# Editing a minibinder against a bacterial DUF2958 domain-containing protein

The target is a bacterial DUF2958 domain-containing protein.

Target sequence: MKLLTASLVKALQTNQTGKPLVKFFNPVGAATWLVSELDEDGDTLFGLADLGFGCPELGYISLQELQGLRLPFGLGIERDIHFSTDLTITEWADKARTAGSILQVA

Starting binder sequence: RRRRLRGLRMQLYELPNGDEVLFGQQQPSDDVVPFGVTVYRADDDGRPREIAREQETVPLPDDVTDADIEARFDAFVAEVRAQ

The predicted pose of the binder on its target:
Amino acid sequence: MKLLTASLVKALQTNQTGKPLVKFFNPVGAATWLVSELDEDGDTLFGLADLGFGCPELGYISLQELQGLRLPFGLGIERDIHFSTDLTITEWADKARTAGSILQVA
Amino acid sequence: RRRRLRGLRMQLYELPNGDEVLFGQQQPSDDVVPFGVTVYRADDDGRPREIAREQETVPLPDDVTDADIEARFDAFVAEVRAQ
């Protein structure tokens, strides 16, 4: 399943704000990714990854790996089309580490 | 400080009773790597619901390699599937 539109690819490749522009999630679990950048290769994302095991971490993430994940009952990772935030990715990481997850950030 | 990808791993298995088990490895942090397993069961409408979750935090010695982490994850999966 394709997770990014062409306009989001361009936005992520040119984003200088430090804010995550995109949120991906497991529709039947707690796994969440907030993404602020996409490299020129069109695959290497930078963002905050949280699989729901209490250890949210900043890092590089493969877009192809996310698009290929098989979740229970034929589901896949989805994009939250309503996601918007005023926080930078590093502010998110600090808050998520304190809270224990992305989803518990107030 | 940018962290390298350590291969976020998720593997899905189906149990004989129709439940599905999702194994996961979170990105390694300072001296540990978190592993987790989530068990899902379809409700009456066929929607998956989480019915159990377990996790394990594996200590990382100073000289651990990516191959060592992968082997420990495979062992974790094997241990859970054997139950």
């Amino acid at each position: 399943m394709k997770l990014l539109t062409a306009s989001l690819v361009k936005a992520l490749q040119t984003n200088q704000t430090g804010k995550p522009l995109v949120k991906f999630f497991n529709p039947v679990g707690a796994a969440t990714w907030l993404v602020s950048e996409l490299d020129e290769d069109g695959d290497t994302l930078f963002g905050l990854a949280d699989l729901g095991f209490g250890c949210p971490e900043l890092g590089y993430i493969s877009l192809q790996e996310l698009q290929g994940l098989r979740l229970p009952f034929g589901l896949g990772i989805e994009r939250d089309i309503h996601f918007s935030t005023d926080l930078t990715i590093t502010e998110w990481a600090d808050k998520a580490r304190t809270a224990g997850s992305i989803l518990q950030v107030a | 400080r940018r962290r390298r990808l350590r291969g976020l791993r998720m593997q899905l298995y189906e149990l004989p009773n129709g439940d599905e088990v999702l194994f996961g490895q979170q990105q390694p942090s300072d001296d540990v790597v978190p592993f987790g397993v989530t068990v899902y069961r379809a409700d009456d409408d066929g929607r998956p619901r989480e019915i159990a979750r377990e996790q394990e935090t594996v200590p990382l010695p100073d000289d651990v390699t990516d191959a060592d982490i992968e082997a420990r994850f495979d062992a974790f999966v094997a241990e859970v599937r054997a139950q």

All structures and binding effects described here are computed, not measured.

## Round 1: Gly24Glu

Binder Gly24, in strand 2, only grazes target Phe53. What does Gly24Glu do?

Prediction: The edit is neutral. Glutamate packs on Phe53 and the binder gains backbone hydrogen bonds to target Tyr60, but binder Pro34 and Gln55 each lose a contact, so the changes may cancel.

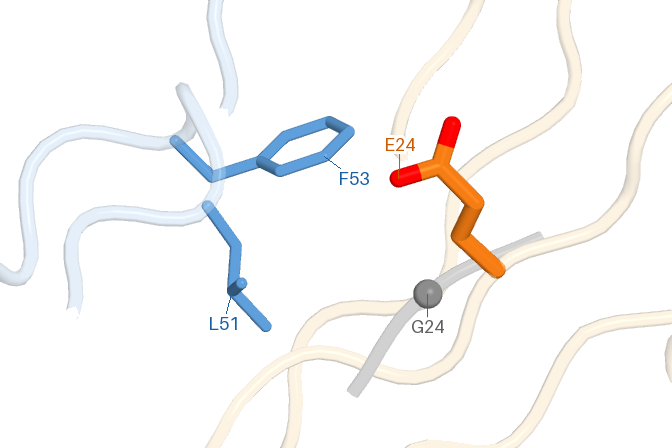
Gly24Glu beside target Leu51 and Phe53, with the old residue gray, the new one orange and the target blue. Only one of the repeated predictions is pictured each time, with dashes for its possible hydrogen bonds; the discussion ignores those that don't recur across predictions.

## Round 2: Leu22Ala

Also in strand 2, binder Leu22 lightly touches target Asn26, Arg70, Leu71 and Pro72. How does Leu22Ala fare?

Prediction: Affinity falls, and no reliable pose emerges. Leucine may fill a space that alanine's methyl group cannot.

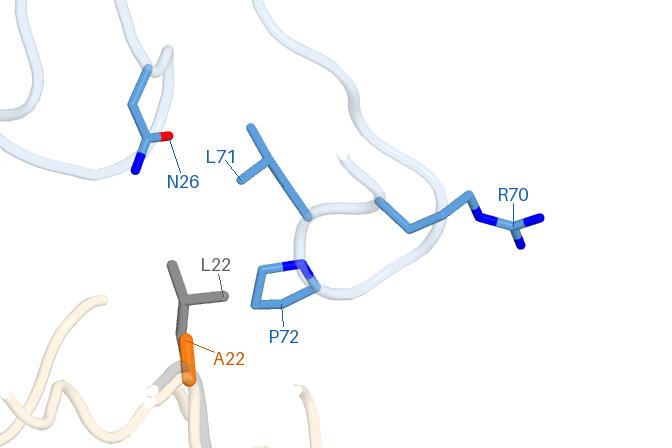
Leu22Ala with target Asn26, Arg70, Leu71 and Pro72.

## Round 3: Val64Ala

Binder Val64 lies in a loop, without lasting target contact. Does Val64Ala matter?

Prediction: The ranking holds steady. Alanine makes no lasting contact either, so size here probably matters little.

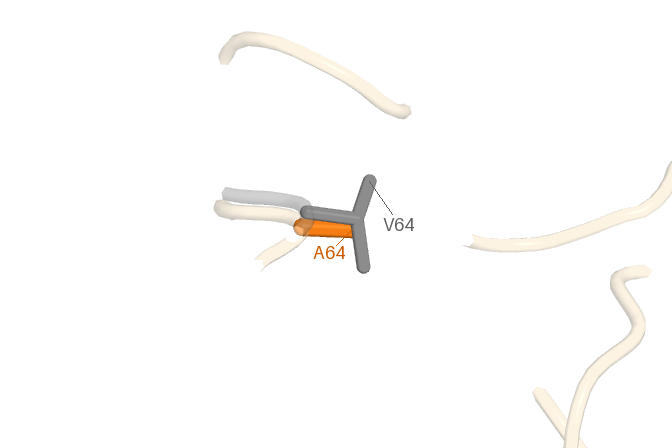
Val64Ala, with the old binder laid onto the new pose and no target residue close enough to draw.

## Round 4: Gln27Glu

Binder loop residue Gln27 packs on target Glu57. What follows from Gln27Glu?

Prediction: Expected affinity stays about the same. Glutamate still packs on Glu57 despite their like charges, perhaps because it preserves glutamine's shape.

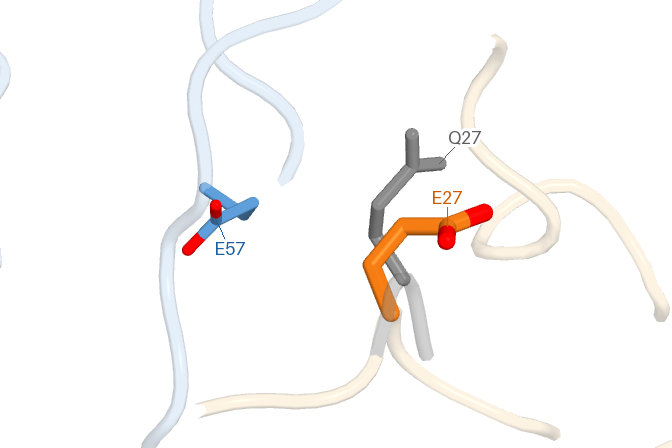
Gln27Glu next to target Glu57.

## Round 5: Gly36Glu

In strand 3, binder Gly36 just brushes target Phe53. What is the effect of Gly36Glu?

Prediction: It is neutral. Glutamate packs on Phe53 and backbone bonds form with target Tyr60, but binder Gln26 and Pro34 let go of target Cys55, possibly offsetting those gains.

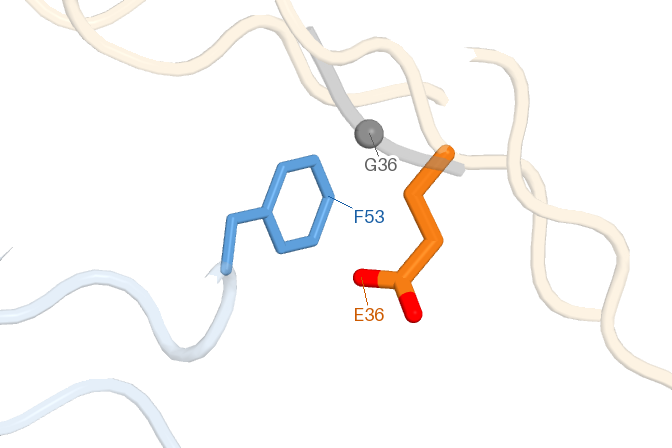
Gly36Glu beside target Phe53.

## Round 6: Ser29Asp

Binder Ser29, in a loop, makes glancing contact with target Glu57. How does Ser29Asp compare?

Prediction: It ranks level with the parent sequence. Aspartate has no stable target contact, suggesting that serine's contributed little.

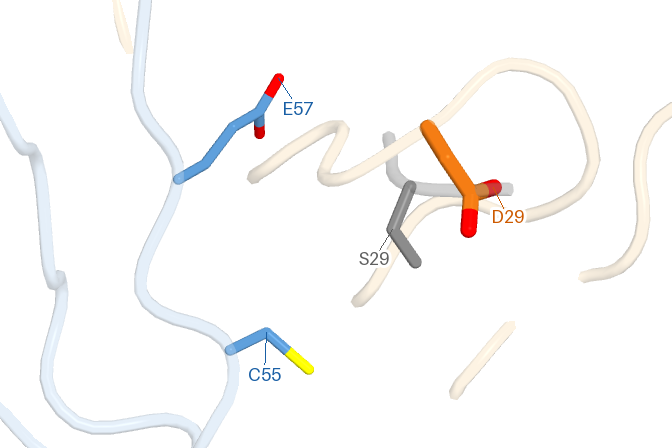
Ser29Asp with target Cys55 and Glu57.

## Round 7: Ser29Asn

What if the same serine, at the fringe of target Glu57, undergoes Ser29Asn?

Prediction: Affinity is essentially unchanged. The uncharged amide packs on Glu57, but this position seems indifferent to which small polar residue it holds.

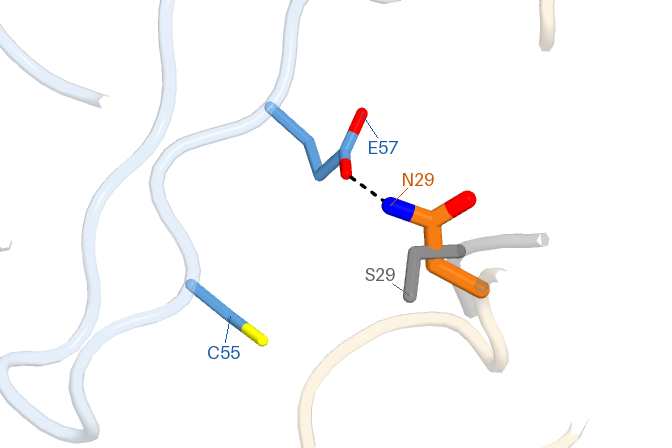
Ser29Asn with target Cys55 and Glu57.

## Round 8: Arg41Met

Binder Arg41, in strand 3, scarcely touches target Phe73. What happens with Arg41Met?

Prediction: The edit is deleterious and leaves the binding pose uncertain. So faint a contact does not explain this; arginine may support the binder's own fold.

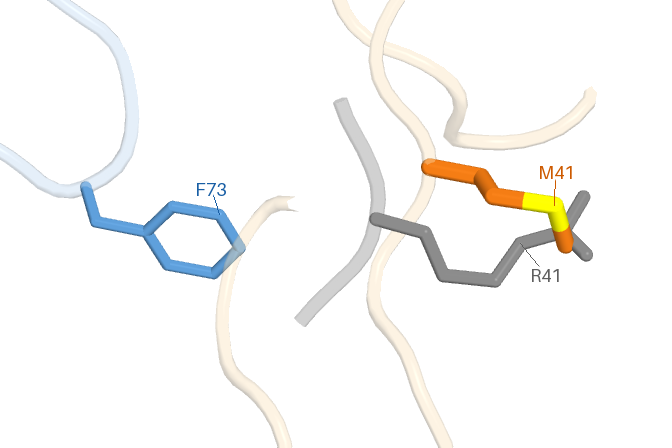
Arg41Met near target Phe73.

## Round 9: Ala42Gly

Next along the strand, binder Ala42 packs on target Phe73. What does Ala42Gly change?

Prediction: The ranking hardly moves. Glycine only skims the ring, so the methyl group appears dispensable.

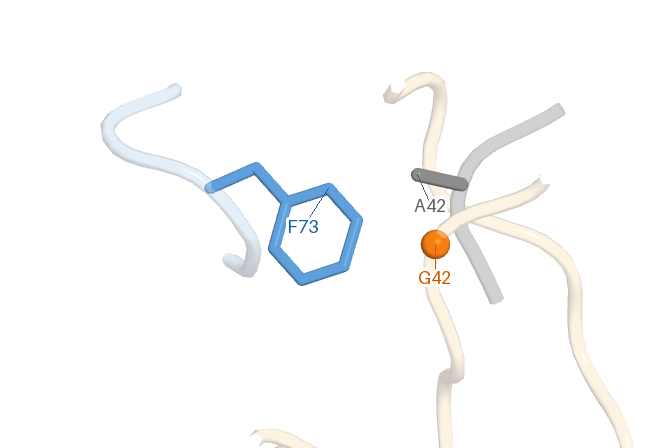
Ala42Gly beside target Phe73.

## Round 10: Leu22Tyr

Binder Leu22 rests lightly against target Asn26, Arg70, Leu71 and Pro72. How does Leu22Tyr do?

Prediction: The variant ranks lower, with no dependable pose. Since both alanine and tyrosine lose ground, the site probably suits a medium-sized aliphatic side chain.

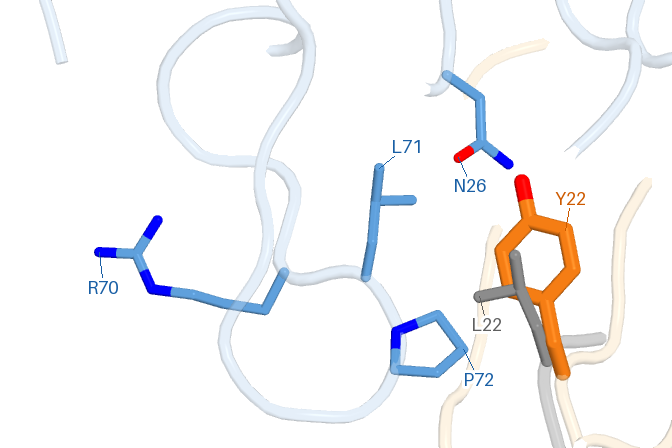
Leu22Tyr with target Asn26, Arg70, Leu71 and Pro72.

## Round 11: Leu12Phe

In strand 1, binder Leu12 packs on target Arg70, Leu71 and Pro72. What comes of Leu12Phe?

Prediction: The edit is expected to reduce affinity, and the binder's placement becomes doubtful. A broad, rigid ring may fit this target loop less well than branched leucine.

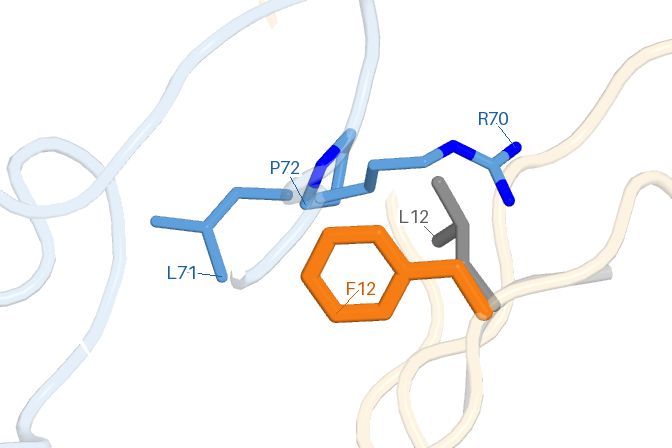
Leu12Phe, laid onto the earlier design's pose, with target Arg70, Leu71 and Pro72.

## Round 12: Pro34His

Binder Pro34, in strand 3, packs on target Cys55. What does Pro34His bring?

Prediction: Affinity rises, and this variant becomes the parent sequence. Histidine packs on both Cys55 and target Phe53, and binder Pro28 now meets Cys55, although binder Arg53 loses its hydrogen bond to the backbone of target Gly52. Fuller coverage of this loop may account for the gain.

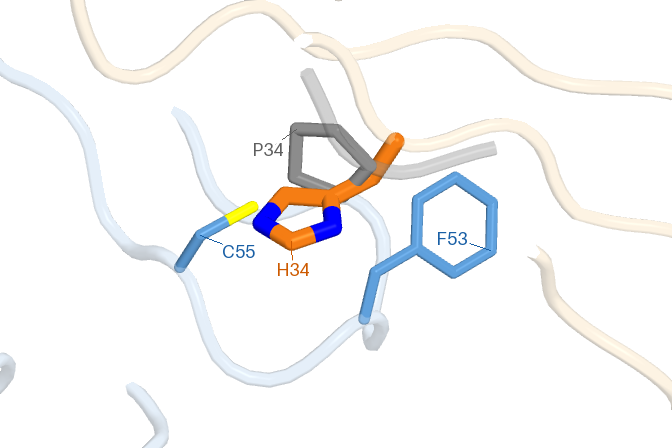
Pro34His with target Phe53 and Cys55.

## Round 13: Phe35Pro

The neighbouring binder residue, Phe35, has no steady contact with the target. How does Phe35Pro fare?

Prediction: It ranks far higher and joins Pro34His in the parent sequence. Proline has no steady contact either, but binder Gln26 gains a hydrogen bond to target Glu57, and binder Arg53 recovers its bond to target Gly52, while His34 leaves target Phe53. The effect is probably indirect, with proline restricting the backbone and repositioning contact residues.

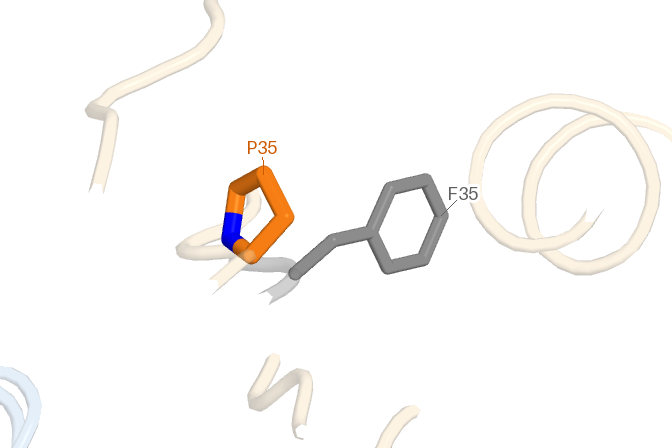
Phe35Pro, with no target residue close enough to draw.

## Round 14: Glu20Tyr

Binder Glu20, in strand 2, packs on target Pro72 and hydrogen-bonds to the backbone of target Phe73. What does Glu20Tyr do?

Prediction: Affinity falls sharply, and no trustworthy pose is found. Tyrosine probably cannot reproduce the compact carboxylate's bond to the backbone.

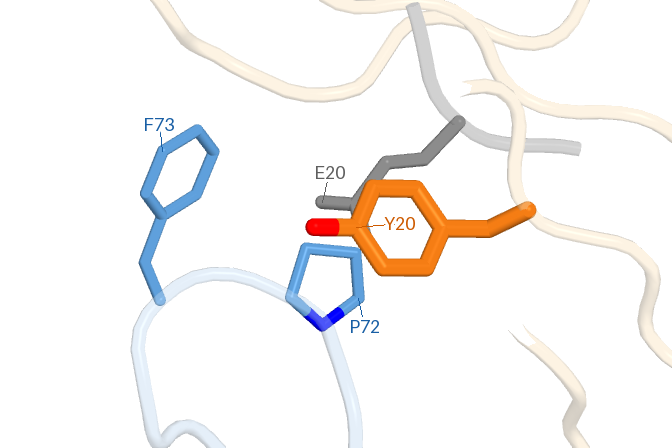
Glu20Tyr with target Pro72 and Phe73.

## Round 15: Met10Trp

In strand 1, binder Met10 packs on target Trp33, Leu51 and Leu69. What is the result of Met10Trp?

Prediction: The edit is strongly deleterious, and the pose is unresolved. Flexible methionine can adapt to this hydrophobic pocket, whereas tryptophan is likely too bulky.

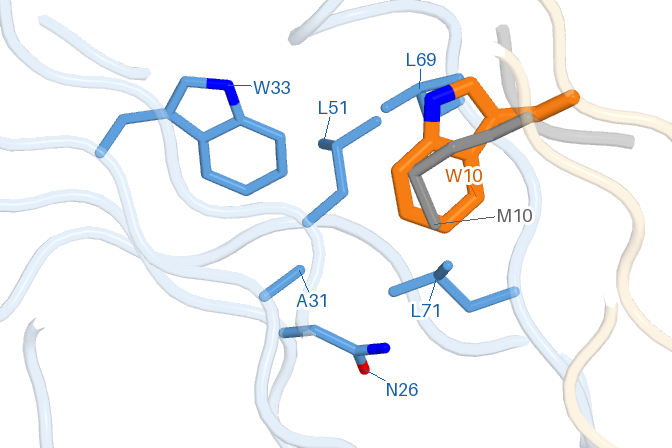
Met10Trp among target Asn26, Ala31, Trp33, Leu51, Leu69 and Leu71.

## Round 16: Gln27Arg

In the current parent sequence, binder Gln27 only grazes target Glu57. How does Gln27Arg compare?

Prediction: It ranks much lower. Arg27 hydrogen-bonds to Glu57 through its backbone but forms no salt bridge, and binder Gln26 loses its own bond to Glu57. That loss may contribute. Glutamate was tolerated here in the starting design, so arginine's length or positive charge could be responsible.

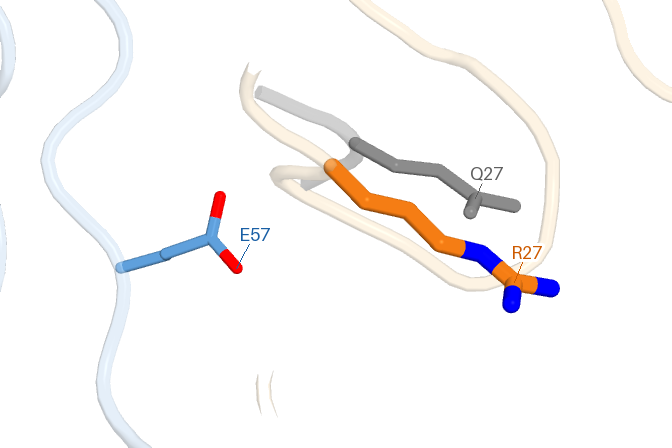
Gln27Arg next to target Glu57.

## Round 17: Gln55Glu

Binder Gln55, in strand 4, packs on target Phe53 and hydrogen-bonds to its backbone. What follows from Gln55Glu?

Prediction: The edit is expected to enhance affinity and is carried forward. Glutamate keeps the packing but loses the hydrogen bond, so the contacts do not explain the improvement.

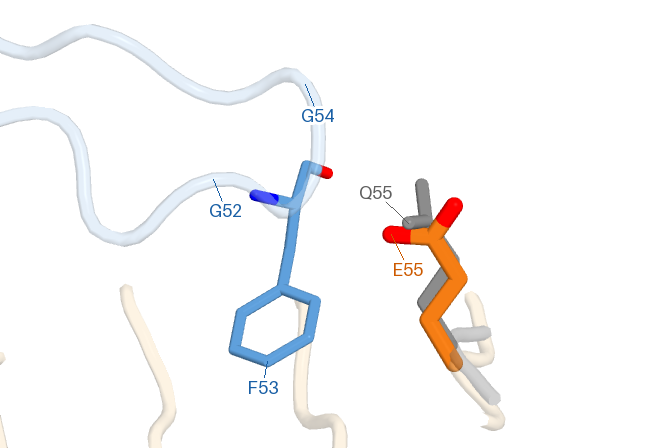
Gln55Glu with target Gly52, Phe53 and Gly54.

## The resulting design

The best design is Pro34His/Phe35Pro/Gln55Glu. It ranks far above the starting binder, and its interface is modelled with confidence.

Final binder sequence: RRRRLRGLRMQLYELPNGDEVLFGQQQPSDDVVHPGVTVYRADDDGRPREIAREEETVPLPDDVTDADIEARFDAFVAEVRAQ

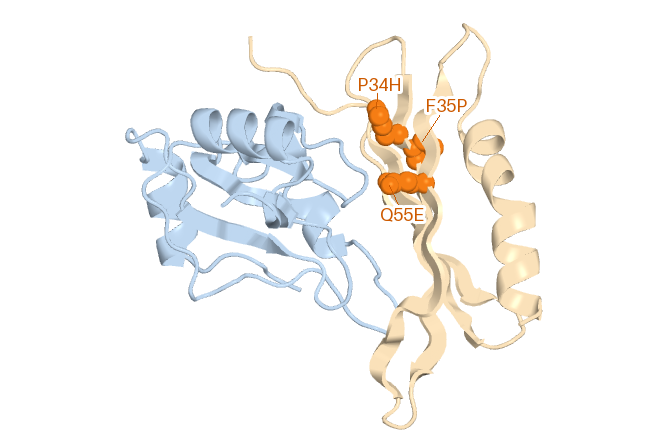
The final complex, with the target pale blue, the binder pale orange and side chains that differ from the start as orange spheres.

## What this target wants from a binder

The predictions favor flexible or branched hydrophobic side chains of moderate size against the target's nonpolar surface. Binder Met10 sits against target Trp33, Leu51 and Leu69, Leu12 against target Arg70 to Pro72, and Leu22 against target Leu71. Binder Glu20 adds a hydrogen bond to the target's Phe73 backbone. Aromatic replacements lower predicted affinity at all four positions, as does alanine at 22.

Around the target loop from Leu51 to Cys55, the predictions favor histidine at binder position 34 to pack on Cys55 and glutamate at 55 to pack on Phe53. Proline at 35 gives the largest predicted gain, apparently by shaping the binder.

Other modelled contacts come from positions left untested. Binder Gln26 hydrogen-bonds to target Glu57 and the backbone of Ala49, Leu51 and Cys55, while binder Arg53 bonds to target Gly52. Binder Arg2 forms a salt bridge with target Glu37, and the backbones of binder Arg3 and Leu5 pair with target Tyr60. Binder Tyr40 and Pro48 cover target Val28 and parts of the loop from Pro72 to Leu75.

The predictions also argue against arginine at binder position 27, despite the nearby target acid, and against trading binder Arg41 for methionine. Binder positions 24, 29, 36, 42 and 64 tolerate the edits tried, but extra contacts at these sites bring no predicted advantage.